The target is the glutaredoxin domain-containing protein from Spirochaeta thermophila.

Target sequence: MAYEFTRFEGRDVPYKVTVYGLSTCGFCRRAVEFLKEHEIPFDYLEVDLLPREERLSLKASLANEFEVRVGFPFLVVEWPEGRREFRVGFIRADWEDLLL

Starting binder: GPYLTPAEEAFVDELAADYPGYPRADLRIMFFDYKAFVLRYINARSEAEREAIKQDMELRMDADRARRLEAMLRQ

Predicted complex (target, then binder):
């Protein structure tokens, strides 16, 4: 799977952050602003800008991995030991608890 | 904001279950976005336009939710 993520650099943290969003999504903008505010490095993908056949395939892949209904922004955090956690939607307190 | 019918409030309740902790005002904004997509789908003037809108709807709200909202709005 070779999607073209946009990389946002930041401070050294013990985890990797990936955010799946939509180009016309206010909550996705709030999520991006939160990560930039806290200088957390992350990879960002605007799913609605992918070729159409890849959009639903990616959404299904996320839903299958995490056993959840996918909504945007969709947060994935990967820890050095390989553990992956997720959050559906941008809820400031939940993201603070997980990342700070 | 605009008045919602009881059936529309039930859809907002579904969104609340998927986005726990979202203020209801934000969930209502999300619902109005969903409704706008479905109304565009209902009012599409060509099969190509309808198919394109359908794909966007299903990305954002899943096929099942989109179909149920469509059925409600066609009443």
């Amino acid at each position: 799977m070779a999607y073209e993520f946009t990389r946002f650099e930041g401070r050294d943290v013990p985890y990797k952050v990936t955010v799946y969003g939509l180009s016309t999504c206010g909550f996705c903008r709030r999520a991006v602003e939160f990560l930039k505010e806290h200088e957390i490095p992350f990879d960002y993908l605007e799913v609605d800008l992918l070729p159409r056949e890849e959009r639903l395939s990616l959404k299904a892949s996320l839903a299958n991995e995490f056993e959840v209904r996918v909504g945007f922004p969709f947060l994935v955090v990967e820890w050095p030991e390989g553990r992956r956690e997720f959050r559906v939607g941008f809820i400031r307190a939940d993201w603070e608890d997980l990342l700070l | 904001g605009p008045y919602l019918t009881p059936a529309e409030e039930a859809f907002v309740d579904e969104l609340a279950a998927d986005y726990p902790g979202y203020p209801r005002a934000d969930l209502r904004i999300m619902f109005f976005d969903y409704k706008a997509f479905v109304l565009r789908y209902i009012n599409a003037r060509s099969e190509a336009e309808r198919e394109a809108i359908k794909q966007d709807m299903e990305l954002r709200m899943d096929a099942d939710r989109a179909r149920r909202l469509e059925a409600m709005l066609r009443q």

All structures and binding outcomes here are computer predictions, not measurements.

The mutation p.Tyr22Ala is predicted to weaken binding. In the starting binder, loop residue Tyr22 lies against target Phe27, Gly89, Phe90 and Ile91 and hydrogen-bonds to the Phe90 backbone. Alanine lacks both the ring and the hydroxyl, and the model cannot place this variant reliably. The starting binder stays as the working design.

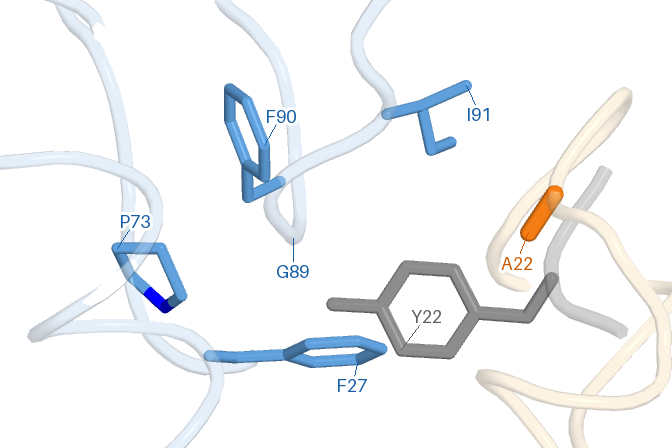
p.Tyr22Ala near target Phe27, Phe90 and Ile91, with the old side chain gray, the new one orange and target residues blue. Throughout, dashed lines are the polar contacts of just the one model drawn; the text follows the consensus of the predictions, so the two can differ.

With p.Gln55Ser in helix 3, the binder is expected to bind about as strongly. Serine keeps glutamine's contact with target Arg52 and adds a hydrogen bond to target Arg55, but binder Arg60 loses its salt bridge to target Asp48. The changes may cancel out, and the working design is unchanged.

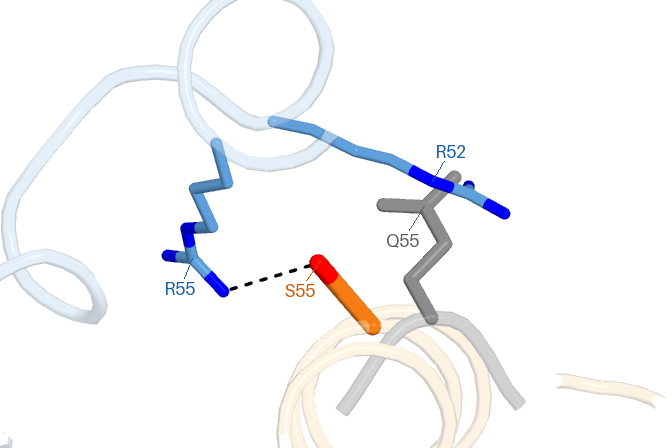
p.Gln55Ser beside target Arg52 and Arg55.

Variant p.Ile29Glu shows a loss in predicted affinity. Ile29, in helix 2, has no steady contact with the target, and the variant has no dependable docked position, so contacts don't explain the result. The mutation is set aside.

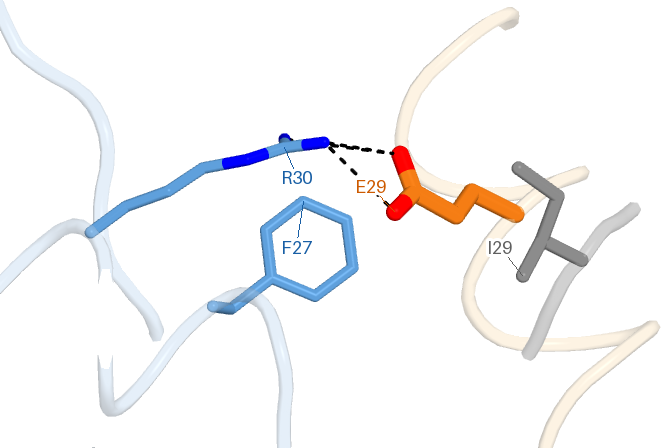
p.Ile29Glu near target Phe27 and Arg30.

The helix 1 mutation p.Phe11Met weakens modelled binding. Phe11 sits away from the interface, yet the variant's placement is uncertain. Any effect is presumably indirect, and the working design keeps its phenylalanine.

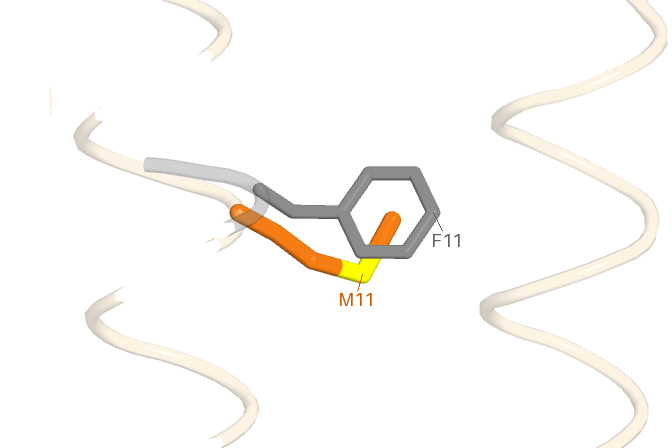
p.Phe11Met, with no target residue close enough to draw.

If the binder carries p.Pro20Arg and p.Gln55Ser together, it is predicted to bind more strongly. Loop position 20 only grazes target Ile91, as either proline or arginine. Ser55 again hydrogen-bonds to target Arg55, and binder Asp64 gains a salt bridge to target Arg69. Since Ser55 alone made little difference, the gain seems to need Arg20, perhaps through a change in the loop's flexibility. This becomes the working design.

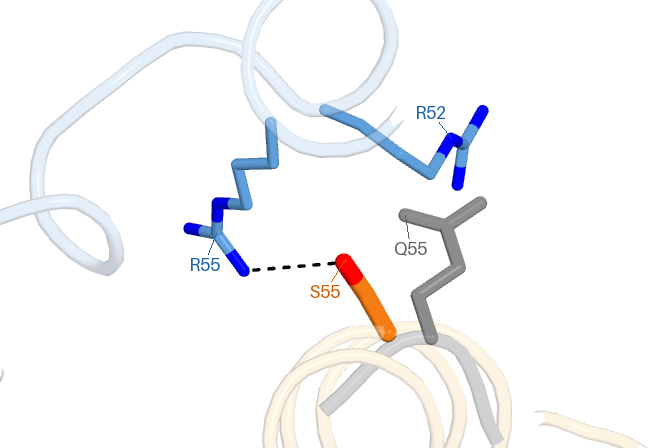
p.Gln55Ser with target Arg52 and Arg55.

The design with p.Tyr22His and p.Arg60Tyr shows a large loss in computed affinity. Histidine shortens the aromatic side chain that reached target Phe27 and Phe90. In helix 3, tyrosine replaces an arginine that rested on target Leu22 and hydrogen-bonded to target Thr24. No reliable complex emerges, and either mutation could be responsible. Neither is kept.

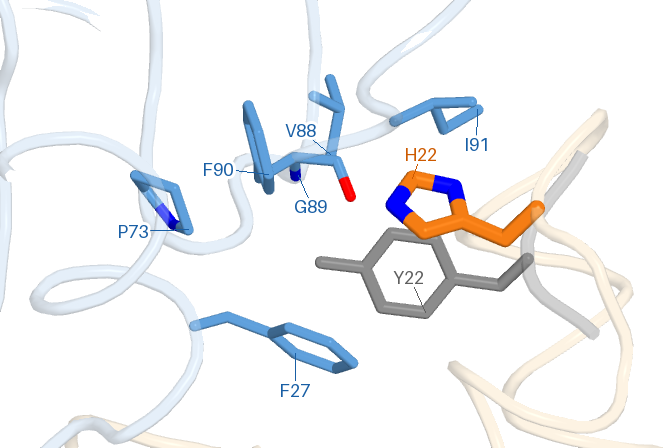
p.Tyr22His among target Phe27, Val88, Gly89, Phe90 and Ile91.

Together, p.Asp26Leu and p.Asp62Gln greatly weaken predicted binding. Asp26 in helix 2 touches target Phe27, while Asp62, in the loop after helix 3, forms salt bridges with target Lys59 and Arg69. The model finds no convincing arrangement for the variant. Removing negative charge opposite a basic surface is a plausible cause, though the mutations aren't separated. Both aspartates stay.

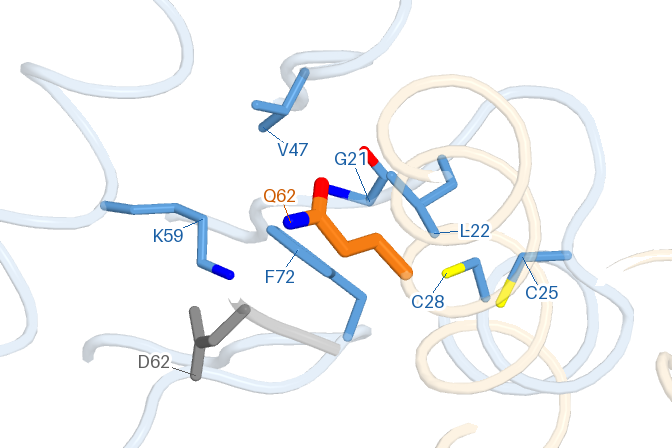
p.Asp62Gln laid onto the earlier design's pose, near target Leu22, Lys59 and Phe72.

When p.Tyr22Ala is made in the current working design, the binder is expected to bind more strongly. Ala22 touches only target Ile91, giving up the other contacts and the hydrogen bond, while binder Ile29 now meets target Phe27. This is the mutation that hurt the starting binder. With Arg20 and Ser55 present, removing the ring may let helix 2 settle against the target, so the effect appears to depend on the surrounding sequence. Ala22 is carried forward.

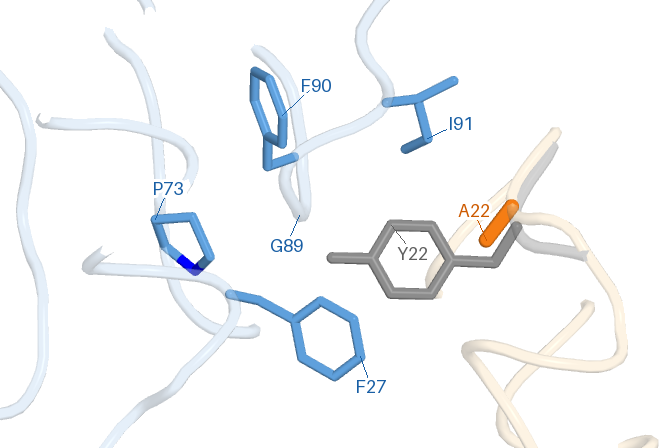
p.Tyr22Ala near target Phe27, Gly89, Phe90 and Ile91.

Variant p.Asp26Arg with p.Leu59Tyr gives a steep drop in modelled affinity. Asp26 pairs with target Arg30 in the working design, so arginine would put like charges together. Leu59, in helix 3, nestles among target Leu22, Val47, Asp48, Arg55, Lys59 and Phe72, where tyrosine may be too bulky. Either could explain why the variant cannot be docked with confidence, and both are dropped.

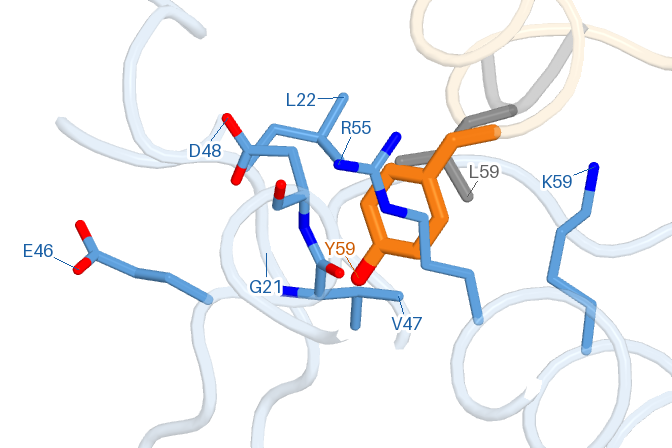
p.Leu59Tyr laid onto the earlier design's pose, among target Leu22, Val47, Asp48, Arg55 and Lys59.

The combination of p.Ile29Glu, p.Phe37Arg and p.Lys54Leu improves predicted binding. Glu29 keeps isoleucine's contact with target Phe27 and forms a salt bridge to target Arg30, which binder Asp26 lets go. Further along helix 2, Phe37 had no steady contact, whereas Arg37 hydrogen-bonds to target Thr24, including its backbone. Binder Arg60 now reaches that backbone too. Position 54 in helix 3 stays off the target, and the binder loses the Ala22 contact with target Ile91 and the Asp56 bridge to target Arg55.

Glu29 was unfavorable in the starting binder, but here it replaces a residue already at the interface, which may matter. No single mutation can take the credit, and all three enter the working design.

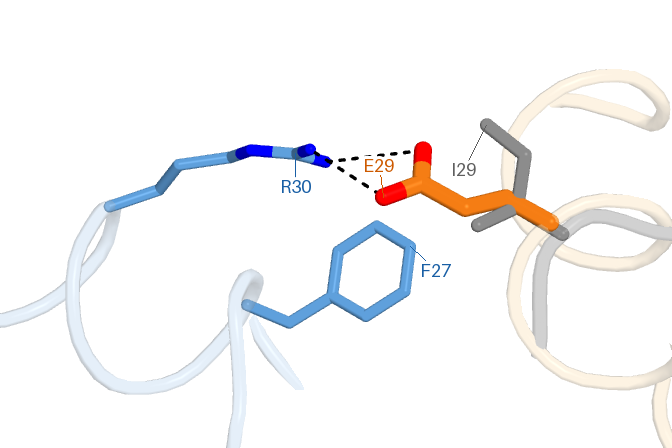
p.Ile29Glu beside target Phe27 and Arg30.

If p.Phe11Met and p.Pro23Ser are added, the binder should bind about as strongly, according to the model. Neither position 11 nor loop position 23 holds a steady target contact before or after. Binder Asp26 regains its bridge to target Arg30 without evident benefit, so the working design stands.

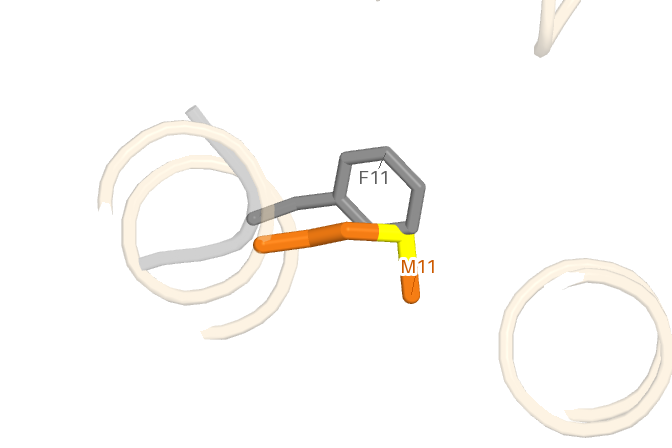
p.Phe11Met, with no target residue in drawing range.

The design combining p.Tyr19Ala, p.Glu58Ala and p.Arg60Gln shows a large loss in predicted affinity. Loop residue Tyr19 covers target Gly71, Val88 and Gly89 and hydrogen-bonds to the target Phe72 backbone, which alanine's methyl group cannot reproduce. Glutamine is shorter than Arg60 and uncharged, so it may miss target Thr24. Glu58 in helix 3 makes a backbone hydrogen bond with target Lys59, which alanine could in principle keep. The variant has no trustworthy placement, the blame cannot be divided, and nothing is retained.

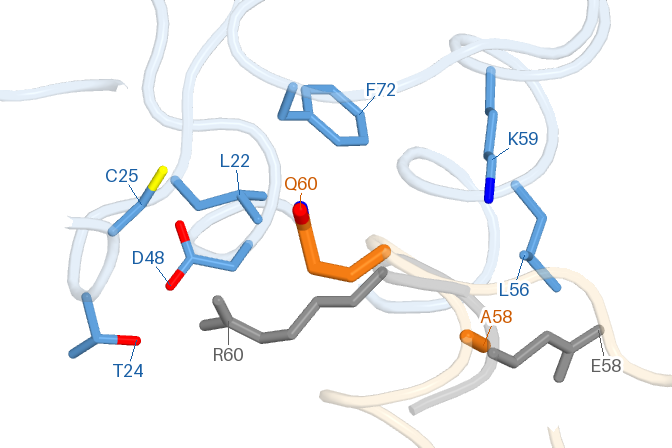
p.Arg60Gln and p.Glu58Ala laid onto the earlier design's pose, near target Leu22, Thr24 and Lys59.

The pair p.Tyr34Gln and p.Ile53Lys sharply weakens computed binding. Neither position, in helices 2 and 3 respectively, steadily touches the target before or after. Even so, binder Asp18 lies less closely against target Arg69, Glu29 leaves target Phe27, and Arg60 loses the target Thr24 backbone, although Asp26 recovers target Arg30. The original hydrophobic side chains may brace the helices that present these residues, and they stay.

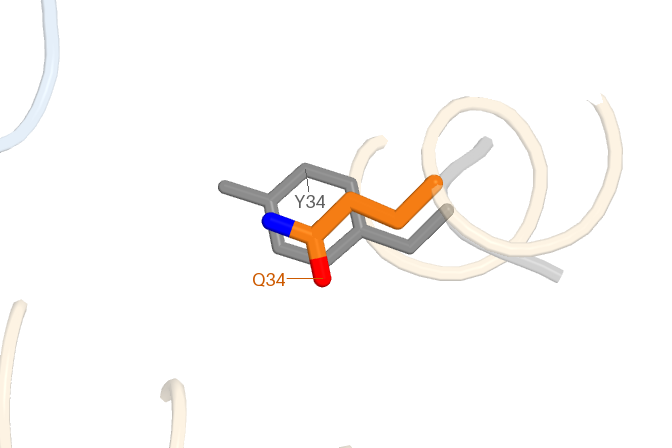
p.Tyr34Gln, with no target residue near enough to show.

With p.Pro23Ser, p.Tyr34Gln and p.Arg37Phe, the binder is predicted to bind less strongly. Positions 23 and 34 remain off the target, and Phe37 cannot make arginine's hydrogen bonds to target Thr24. Binder Arg60 also loses the Thr24 backbone, and the salt bridges from Asp62 to target Lys59 and Asp64 to target Arg69 disappear. That fits a useful role for Arg37, but Gln34 was in the previous design too and could be responsible. The working design is unchanged.

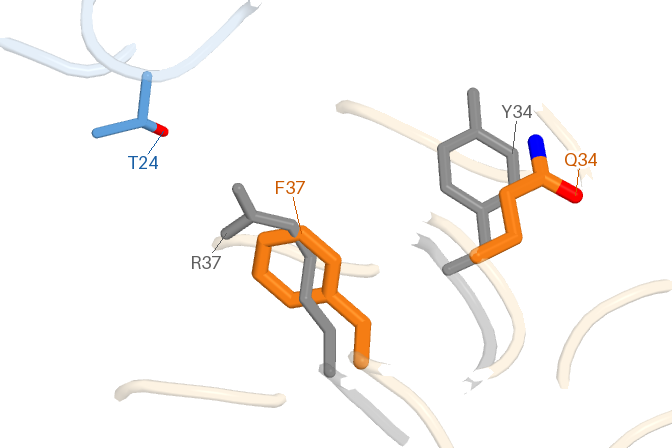
p.Arg37Phe and p.Tyr34Gln, shown with target Thr24.

Variant p.Arg20Phe with p.Asp26Tyr and p.Arg60Trp has much lower modelled affinity. Phe20 still brushes target Ile91 but loses arginine's faint contact with target Asp94. Tyr26 keeps target Phe27 and adds target Phe90, including a hydrogen bond to its backbone. Trp60 lies against target Leu22, Thr24 and Cys25 without arginine's hydrogen bonds. Elsewhere, binder Ala22 regains target Ile91, but Tyr19 loses its bond to target Phe72 and Ser55 leaves target Arg52. The added aromatic contact apparently fails to make up for the lost polar interactions, and none of the three is kept.

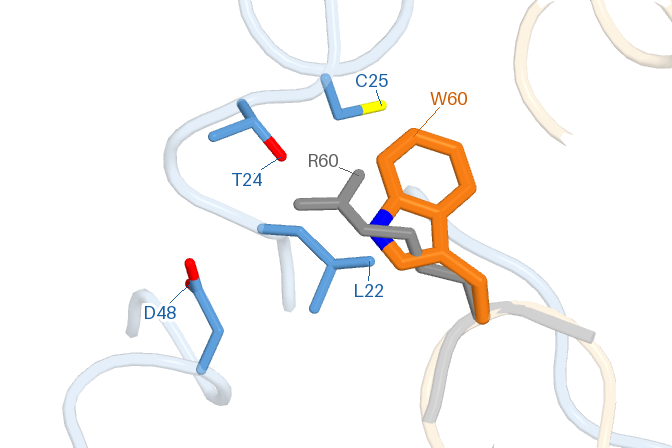
p.Arg60Trp beside target Leu22, Thr24, Cys25 and Asp48.

Combining p.Phe11Met with p.Met72Leu has essentially no effect on predicted binding. Both swaps, in helices 1 and 4, are hydrophobic and away from the interface, and the only new contact is binder Ala22 with target Ile91. Met11 again looks tolerable in this background, unlike in the starting binder, but the working design stays as it is.

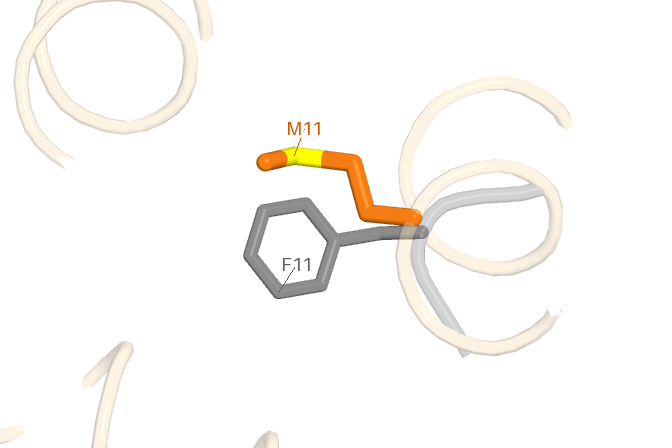
p.Phe11Met, with no nearby target residue to draw.

If the binder takes p.Asp18Leu and p.Tyr19Asn, it is expected to bind far less strongly. Leucine cannot replace the salt bridge from Asp18, in helix 1, to target Arg69. Asparagine can hydrogen-bond but lacks the ring and reach that Tyr19 uses along target Gly71, Phe72, Val88 and Gly89. The model cannot settle on a complex, and either loss could be the cause. Both mutations are discarded.

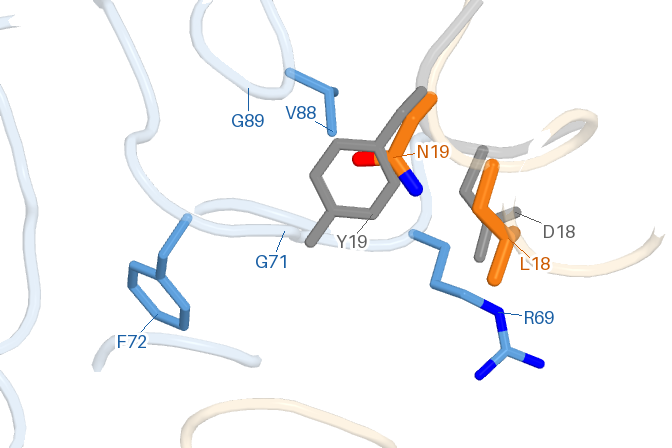
p.Tyr19Asn and p.Asp18Leu laid onto the earlier design's pose, near target Arg69, Gly71, Phe72, Val88 and Gly89.

Variant p.Arg65Glu shows a large fall in computed affinity. Arg65, in helix 4, lies against target Arg69 despite their like charges. Glutamate turns that into a salt bridge, and binder Asp26 and Glu29 gain bridges to target Arg30 and Arg29 respectively. However, binder Asp18 no longer sits snugly against target Arg69, and Tyr19 shifts toward target Phe27, losing Gly71 and the Phe72 hydrogen bond. Another acid near target Arg69 may pull the neighboring contacts out of position. Arg65 stays.

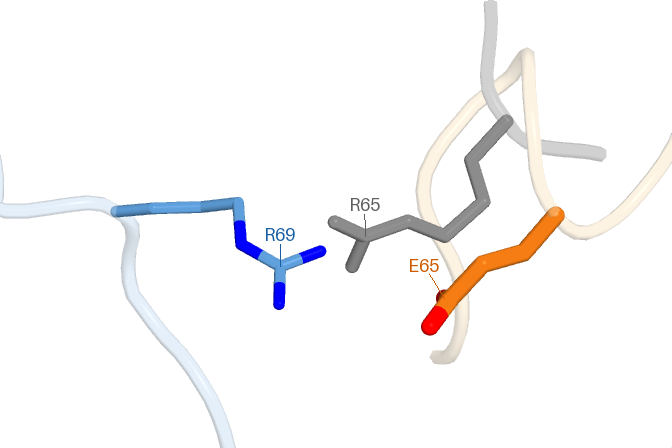
p.Arg65Glu beside target Arg69.

The best design overall carries p.Pro20Arg, p.Tyr22Ala, p.Ile29Glu, p.Phe37Arg, p.Lys54Leu and p.Gln55Ser. It is predicted to bind far better than the starting binder, with a confidently modelled interface.

Final binder: GPYLTPAEEAFVDELAADYRGAPRADLREMFFDYKARVLRYINARSEAEREAILSDMELRMDADRARRLEAMLRQ

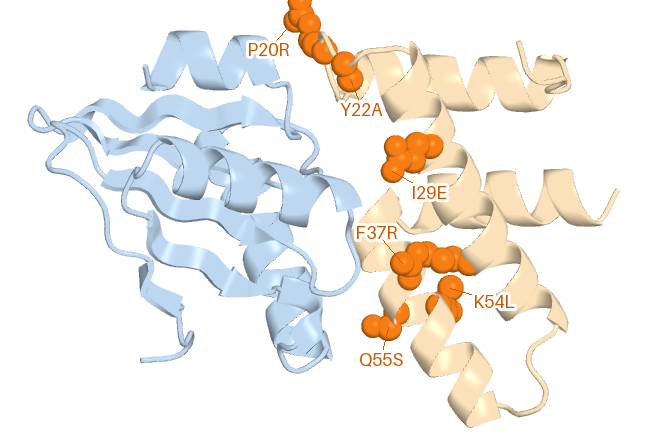
The whole final complex, with the target pale blue, the binder pale orange and side chains that differ from the start as orange spheres.

For this target, the predictions favor a tyrosine at binder position 19, lying across target Gly71, Val88 and Gly89 and hydrogen-bonding to the Phe72 backbone. They favor a leucine at 59 for the pocket around target Leu22, Val47 and Phe72, and arginines at 37 and 60 to donate hydrogen bonds to target Thr24. Acids at binder positions 18, 62 and 64 suit target Arg69, with Asp62 also reaching target Lys59. Binder Asp26, Glu29 and Met30 cover target Phe27, and Glu29 pairs with target Arg30. A small side chain at 22 is favored once Arg20 and Ser55 are in place.

The predictions argue against a glutamate at binder position 65, even though it forms a salt bridge. They also disfavor aromatics at 59 or 60, shrinking Tyr19, removing the acids at 18, 26 or 62, and polar replacements for Tyr34 and Ile53. Those warnings come from combined mutations, so each is less certain individually.